Biochemist: The target is a bacterial MaoC-like domain-containing protein: MVTELSRTNYLEWVGRPLGTGKPRRIEQSDVDQFARLSGDEQWIHVDPARAQASPFGATLVHGLFVLSLVPSWISDVARVVDAESILAVGYDDVRFLSPVCVPSTLQARVSLTRAQDGGQRLRTWWGVEVSDEHDDLVATATAIAQW

The starting design is a 67-residue minibinder: QPLVDETPEERAAHKLLALKRTYYWNAYELMDAGAGKTPAATEEVIEKLMKAKDVEEATRIFEAYLQ

The predicted pose of the binder on its target:
Amino acid sequence: MVTELSRTNYLEWVGRPLGTGKPRRIEQSDVDQFARLSGDEQWIHVDPARAQASPFGATLVHGLFVLSLVPSWISDVARVVDAESILAVGYDDVRFLSPVCVPSTLQARVSLTRAQDGGQRLRTWWGVEVSDEHDDLVATATAIAQW
Amino acid sequence: QPLVDETPEERAAHKLLALKRTYYWNAYELMDAGAGKTPAATEEVIEKLMKAKDVEEATRIFEAYLQ
């Protein structure tokens, strides 16, 4: 299920969906750790009693936590076989479309939307659509990496 | 494809709840961003959304709030 990209074949894959990354389970303990690491310890993420009383009915996963999983989902479906390393360049068009309640299981559909051979490295744009276990879309992003 | 098994009734209820939560989040974001939404207006729209019985009603409530 892993698509093997190379400098000689990458054009074949541009504009194509490449697959769905593995489901990632997120528990309250994971959110608590991310809150501490990121410094975003707002009650909606880390106070289950208060969050349960809120309209949401549960604590929420940070949007940036969801985004942080994207490289792992991409590597679940693709690798560049003739690269020694990958450099994360950034993200474009990140949207957090709906709240993700704790606990949740997320997975992402991944496509290669654009690639550009710059000579020394291949720059790639990855369209990512993140869904929860009910197949409701919760986030989208374009991840940009160089190989 | 969903990772959970749901009856059609359970799926409809979950989709409504997910939509409501999306509208709750958007209402709080608009208030926090200074888009002219007061805490009182935010509280009112959330109360209306909590009572909505289906997707069409919830969407009408939120679209009216955006105006």

Where do they meet?

Structural biologist: Mostly on two patches of target loops. The binder's N-terminal loop and the start of helix 1 lie along the target's Glu133 to Asp136. Farther along helix 1, the binder's Arg21, Thr22, Tyr24, Trp25 and Tyr28 face a largely nonpolar patch that includes the target's Pro55, Phe56, Leu60, Ser98 and Pro99. Every structure and binding effect here is computed, not measured.

Biochemist: Each trial builds on the baseline, the best design so far. If Leu3→Glu, Tyr24→Leu and Tyr28→Phe go into the binder, is the complex more or less stable?

Structural biologist: Much less stable, by prediction, with no reliable placement of the binder. In the baseline, Leu3 rests against the target's Pro23, Thr105, Gln107 and Glu133, Tyr24 against Pro55 and Phe56, and Tyr28 against Phe56. A carboxylate beside Glu133 could be repelled, and leucine gives up an aromatic face, but the mutations can't be judged separately.

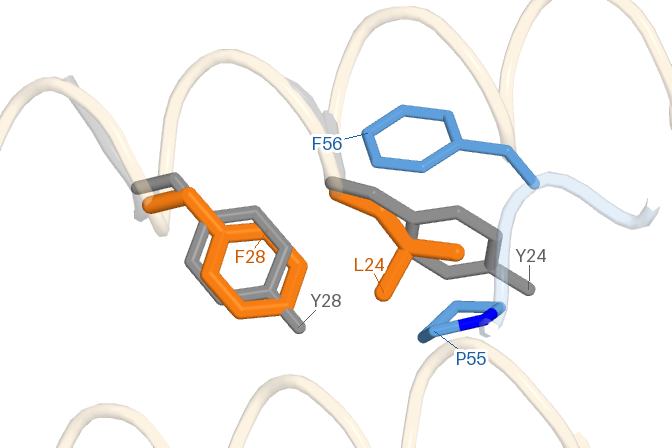
Tyr28→Phe and Tyr24→Leu, overlaid on the baseline pose near the target's Pro55 and Phe56, with old side chains gray, new ones orange and target residues blue. Only one of the repeated predictions is pictured each time, with dashes for its possible hydrogen bonds; the discussion ignores those that don't recur across predictions.

Biochemist: What happens to affinity with Gln1→Lys?

Structural biologist: Predicted affinity holds steady, so the baseline stays. Either residue hydrogen-bonds to the target's Asp135 through its backbone, which may be why the side chain matters little. The binder's Arg11 also gains a salt bridge to the target's Asp136, with no evident benefit.

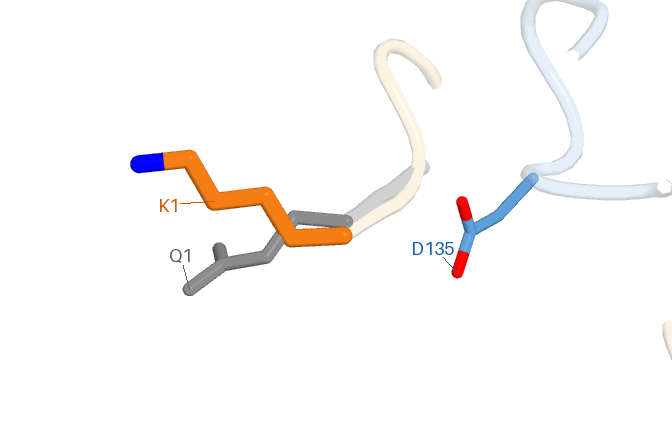
Gln1→Lys beside the target's Asp135.

Biochemist: Would Tyr28→Phe, Ala40→Glu and Glu44→Ala hurt how this binder sticks?

Structural biologist: No, likely no real effect in the model, and they aren't kept. Phe28 preserves the contact with the target's Phe56 and adds Pro55, suggesting the hydroxyl is dispensable here. Positions 40 and 44, in helix 2, have no lasting contact with the target before or after.

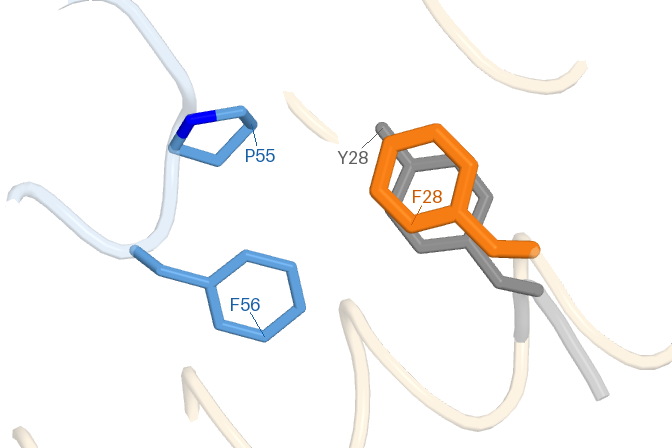
Tyr28→Phe with the target's Pro55 and Phe56.

Biochemist: With Val4→Ala, Thr22→Met and Trp25→Tyr, is the complex more or less stable?

Structural biologist: Far less stable, the prediction says, and the binding arrangement becomes uncertain. In the baseline, Val4 touches the target's Glu133, Thr22 meets Ser98, and Trp25 covers Phe56, Leu60 and Pro99. Alanine may offer too little surface, or methionine may crowd Ser98, but none of the three can be singled out.

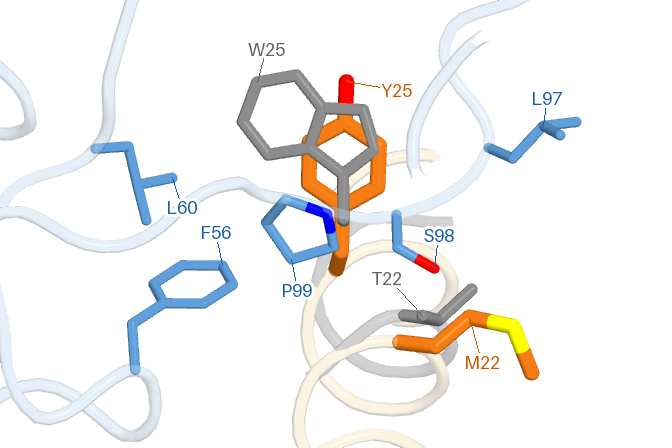
Trp25→Tyr and Thr22→Met near the target's Phe56, Leu60, Leu97, Ser98 and Pro99.

Biochemist: What do Pro2→Thr, His14→Ser and Arg21→Val do to affinity?

Structural biologist: Computed affinity falls sharply, and no dependable pose emerges. Baseline Pro2 leans on the target's His134 and Asp135, and His14 hydrogen-bonds to His134. Arg21 lies along Phe56, Pro99 and Cys101 while hydrogen-bonding to the Phe56 backbone. Valine has neither that reach nor a side-chain donor, a plausible contributor to the loss.

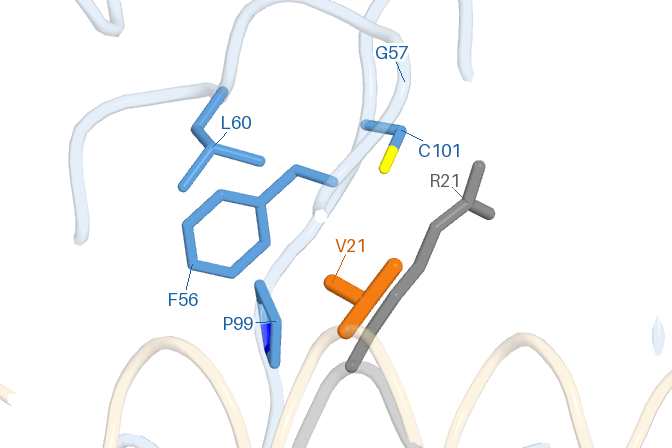
Arg21→Val, overlaid on the baseline pose near the target's Phe56, Gly57, Leu60, Pro99 and Cys101.

Biochemist: Would Pro2→His, Glu6→Leu and Arg21→Tyr hurt binding?

Structural biologist: Yes, they're predicted to hurt badly, again without a trustworthy pose. Leucine can't make Glu6's hydrogen bond to the target's His134, and a rigid tyrosine may not follow arginine's path to the Phe56 backbone. With Pro2 replaced too, the cause stays open.

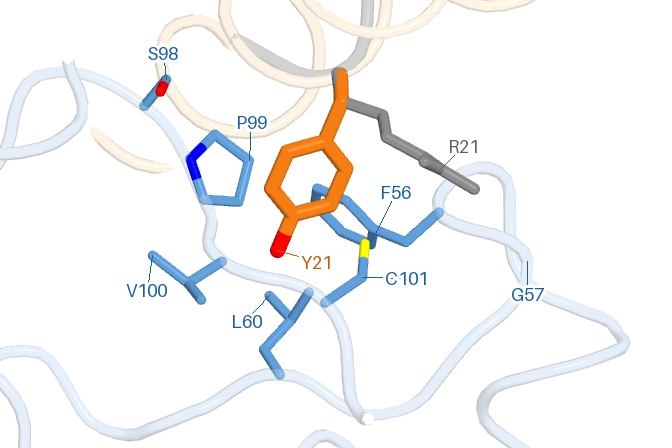
Arg21→Tyr, overlaid on the baseline pose near the target's Phe56, Gly57, Leu60, Ser98, Pro99, Val100 and Cys101.

Biochemist: If Trp25→Asp goes in alone, is the complex more or less stable?

Structural biologist: It's predicted to be much less stable, and the model can't settle on a placement. Tryptophan covers the target's Phe56, Leu60 and Pro99. Aspartate is short and charged, so it would probably lose that packing and shed water with no compensating partner.

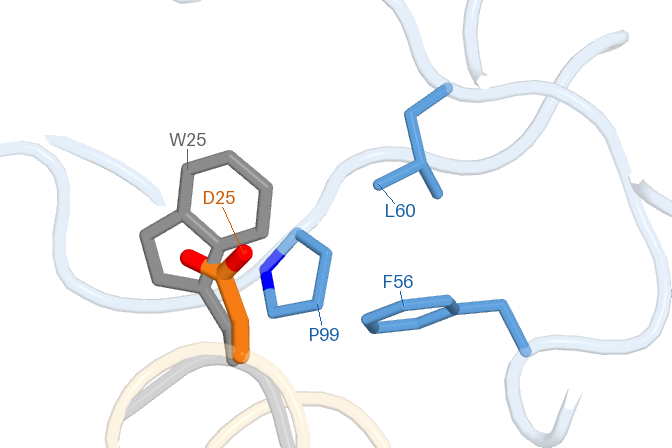
Trp25→Asp, overlaid on the baseline pose near the target's Phe56, Leu60 and Pro99.

Biochemist: What happens to affinity with Pro2→Trp, Arg21→Met and Trp25→Met?

Structural biologist: Predicted affinity drops steeply, with no credible pose to inspect. Methionine could supply some packing at either position, but not Arg21's hydrogen bond to the target's Phe56. Every Arg21 replacement so far has fared poorly, though always alongside a Pro2 mutation and another change.

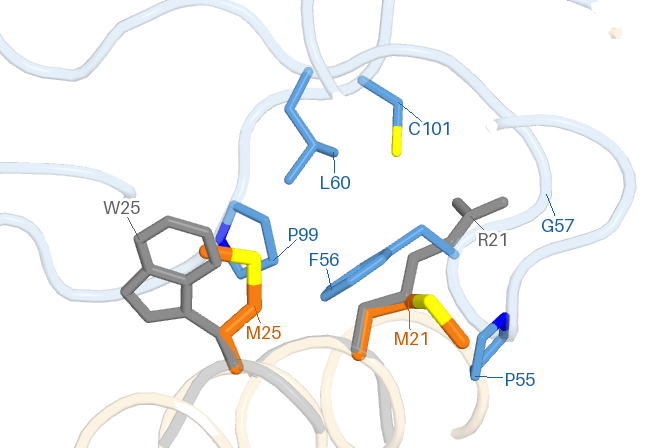
Trp25→Met and Arg21→Met, overlaid on the baseline pose near the target's Pro55, Phe56, Gly57, Leu60, Pro99 and Cys101.

Biochemist: Would Trp25→Tyr, Val55→Pro and Ile61→Leu hurt how the binder sticks?

Structural biologist: Yes, they're expected to hurt, so the starting design remains the baseline. Tyr25 keeps tryptophan's partners, the target's Phe56, Leu60 and Pro99, and the binder's Val4 even gains a backbone hydrogen bond to Glu133. The binder's positions 55 and 61, in helix 3, stay off the interface. Contacts don't explain the decline, though proline might disturb that helix.

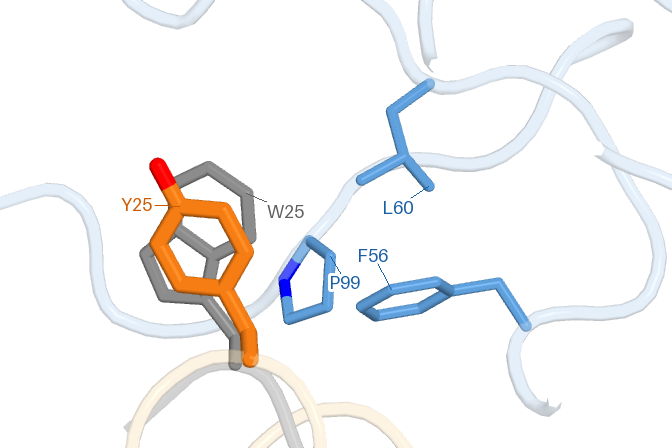
Trp25→Tyr against the target's Phe56, Leu60 and Pro99.

Biochemist: Does His14→Asn leave the complex more or less stable?

Structural biologist: About equally stable in the prediction, and it isn't adopted. His14 packs and hydrogen-bonds with the target's His134, whereas Asn14 only grazes it. Either that interaction is worth little, or the Arg11 salt bridge to the target's Asp136, which reappears here, compensates.

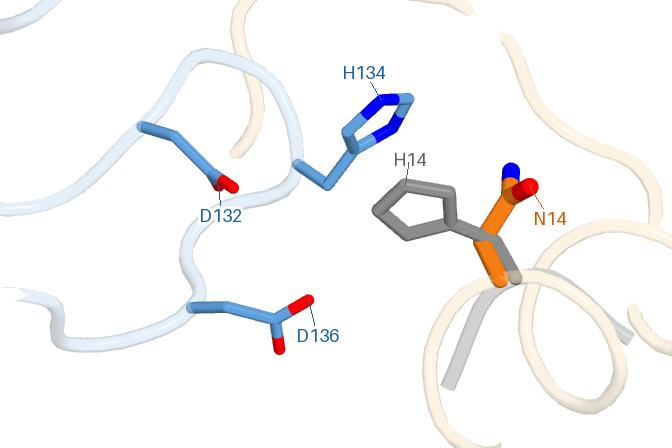
His14→Asn near the target's Asp132, His134 and Asp136.

Biochemist: What happens to affinity when Ala18→Phe is introduced into helix 1?

Structural biologist: Predicted affinity rises, and this becomes the baseline. Alanine hardly reaches the target's Asp136, while phenylalanine sits against Ser98, Asp136 and Val138, apparently filling a gap between the two patches. The binder's Thr22 also gains a hydrogen bond to Ser98. Arg11 pairs with Asp136 again, but it does so in neutral trials too, so the new packing is the likelier explanation.

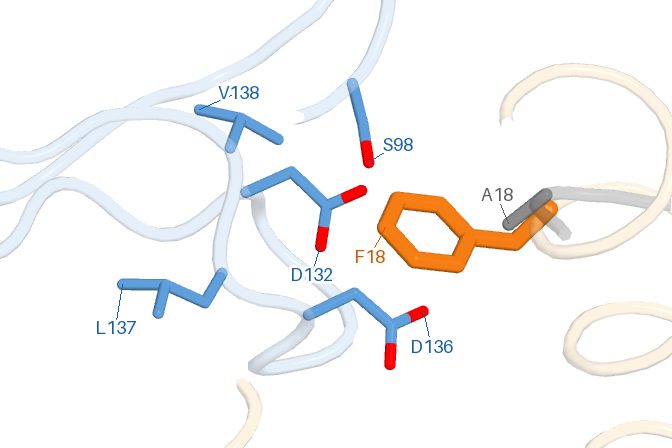
Ala18→Phe among the target's Ser98, Asp132, Asp136, Leu137 and Val138.

Biochemist: Would Trp25→Met on its own hurt binding?

Structural biologist: No, it's predicted to help, actually, and it joins Phe18 in the baseline. Methionine retains the target's Phe56 and Pro99 and trades Leu60 for Ser98. A flexible nonpolar chain may fit this surface better than a rigid ring. That casts suspicion on the Pro2 and Arg21 mutations that accompanied it earlier, although that design also lacked Phe18.

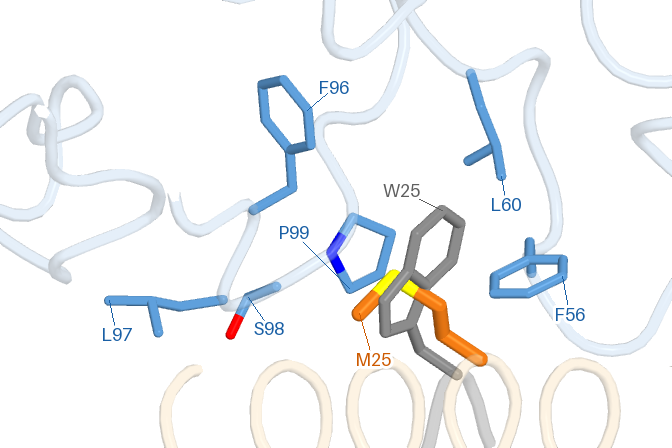
Trp25→Met near the target's Phe56, Leu60, Phe96, Leu97, Ser98 and Pro99.

Biochemist: With Pro2→Ala, Tyr28→Phe and Ala41→Met, is the complex more or less stable?

Structural biologist: Less stable, as modelled, so they're dropped. Ala2 keeps the target's His134 but loses Asp135, and this time Phe28 has no persistent contact with Phe56. Position 41 is off the interface either way. Thinner packing could be responsible, but Phe28 is tolerated in an earlier combination, and no mutation is isolated here.

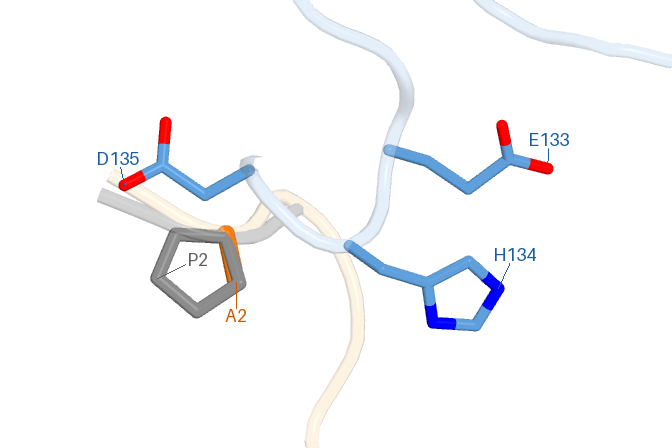
Pro2→Ala beside the target's Glu133, His134 and Asp135.

Biochemist: What do Asn26→Lys, Glu29→Gln and Met50→Gln do to affinity?

Structural biologist: Computed affinity rises, and all three enter the baseline. Positions 26 and 29, in helix 1, have no consistent target contact before or after. In helix 2, Gln50 just brushes the target's Pro55, where methionine makes no steady contact. That hardly explains the gain. A more positive binder might suit the site's acidic residues, but that's conjecture.

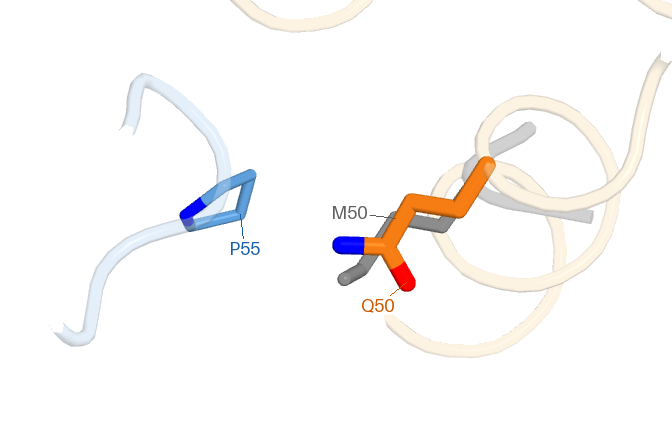
Met50→Gln near the target's Pro55.

Biochemist: Would Tyr28→Glu hurt how the binder sticks?

Structural biologist: Yes, it's predicted to hurt, and tyrosine stays. Its ring lies against the target's Phe56, while glutamate makes no sustained contact. A charged side chain presumably prefers water to that aromatic surface.

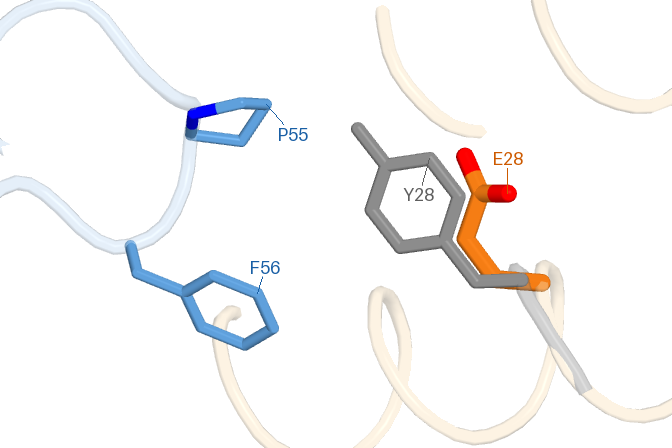
Tyr28→Glu near the target's Pro55 and Phe56.

Biochemist: If Pro2→Asn goes in, is the complex more or less stable?

Structural biologist: About equally stable by prediction, so proline stays. Like alanine, asparagine keeps the target's His134 and loses Asp135. That contact therefore seems expendable, and its loss is unlikely to explain the decline in the Pro2→Ala trial.

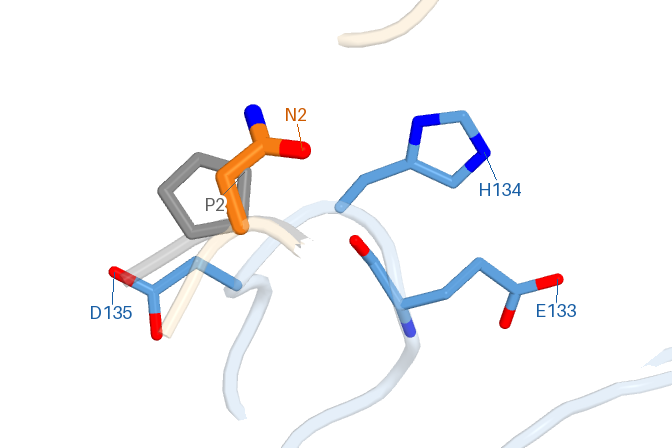
Pro2→Asn beside the target's Glu133, His134 and Asp135.

Biochemist: Which design comes out best overall?

Structural biologist: The one carrying Ala18→Phe, Trp25→Met, Asn26→Lys, Glu29→Gln and Met50→Gln: QPLVDETPEERAAHKLLFLKRTYYMKAYQLMDAGAGKTPAATEEVIEKLQKAKDVEEATRIFEAYLQ

It is predicted to bind far better than the starting design, and its interface is modelled with confidence.

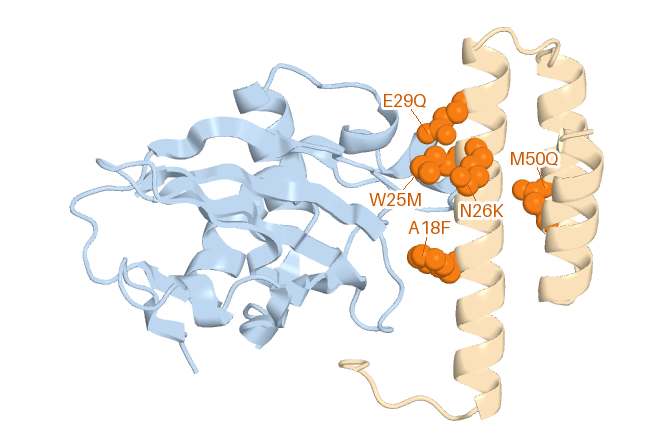
The final complex, with the target pale blue, the binder pale orange and side chains that differ from the start as orange spheres.

Biochemist: So what does this target want from a binder?

Structural biologist: The predictions favor nonpolar packing along helix 1: phenylalanine at binder position 18 against the target's Ser98, Asp136 and Val138, flexible methionine at 25 over Phe56 and Pro99, and an aromatic ring at 28 against Phe56. They disfavor acidic side chains at 25 and 28.

They also favor keeping the binder's Arg21 for its hydrogen bond to the Phe56 backbone, Thr22 for its bond to Ser98, and Tyr24 against Pro55 and Phe56, though these are only ever changed in combinations. The same caution applies at the acidic loop, where the binder's Leu3 and Val4 pack and pair their backbones with the target's Glu133, and Glu6 hydrogen-bonds to His134. The binder's Arg11 supplies a complementary charge to Asp136, while positions 1, 2 and 14 each tolerate a polar replacement. Away from the interface, Lys26, Gln29 and Gln50 are favored as a set, and proline in helix 3 is probably best avoided.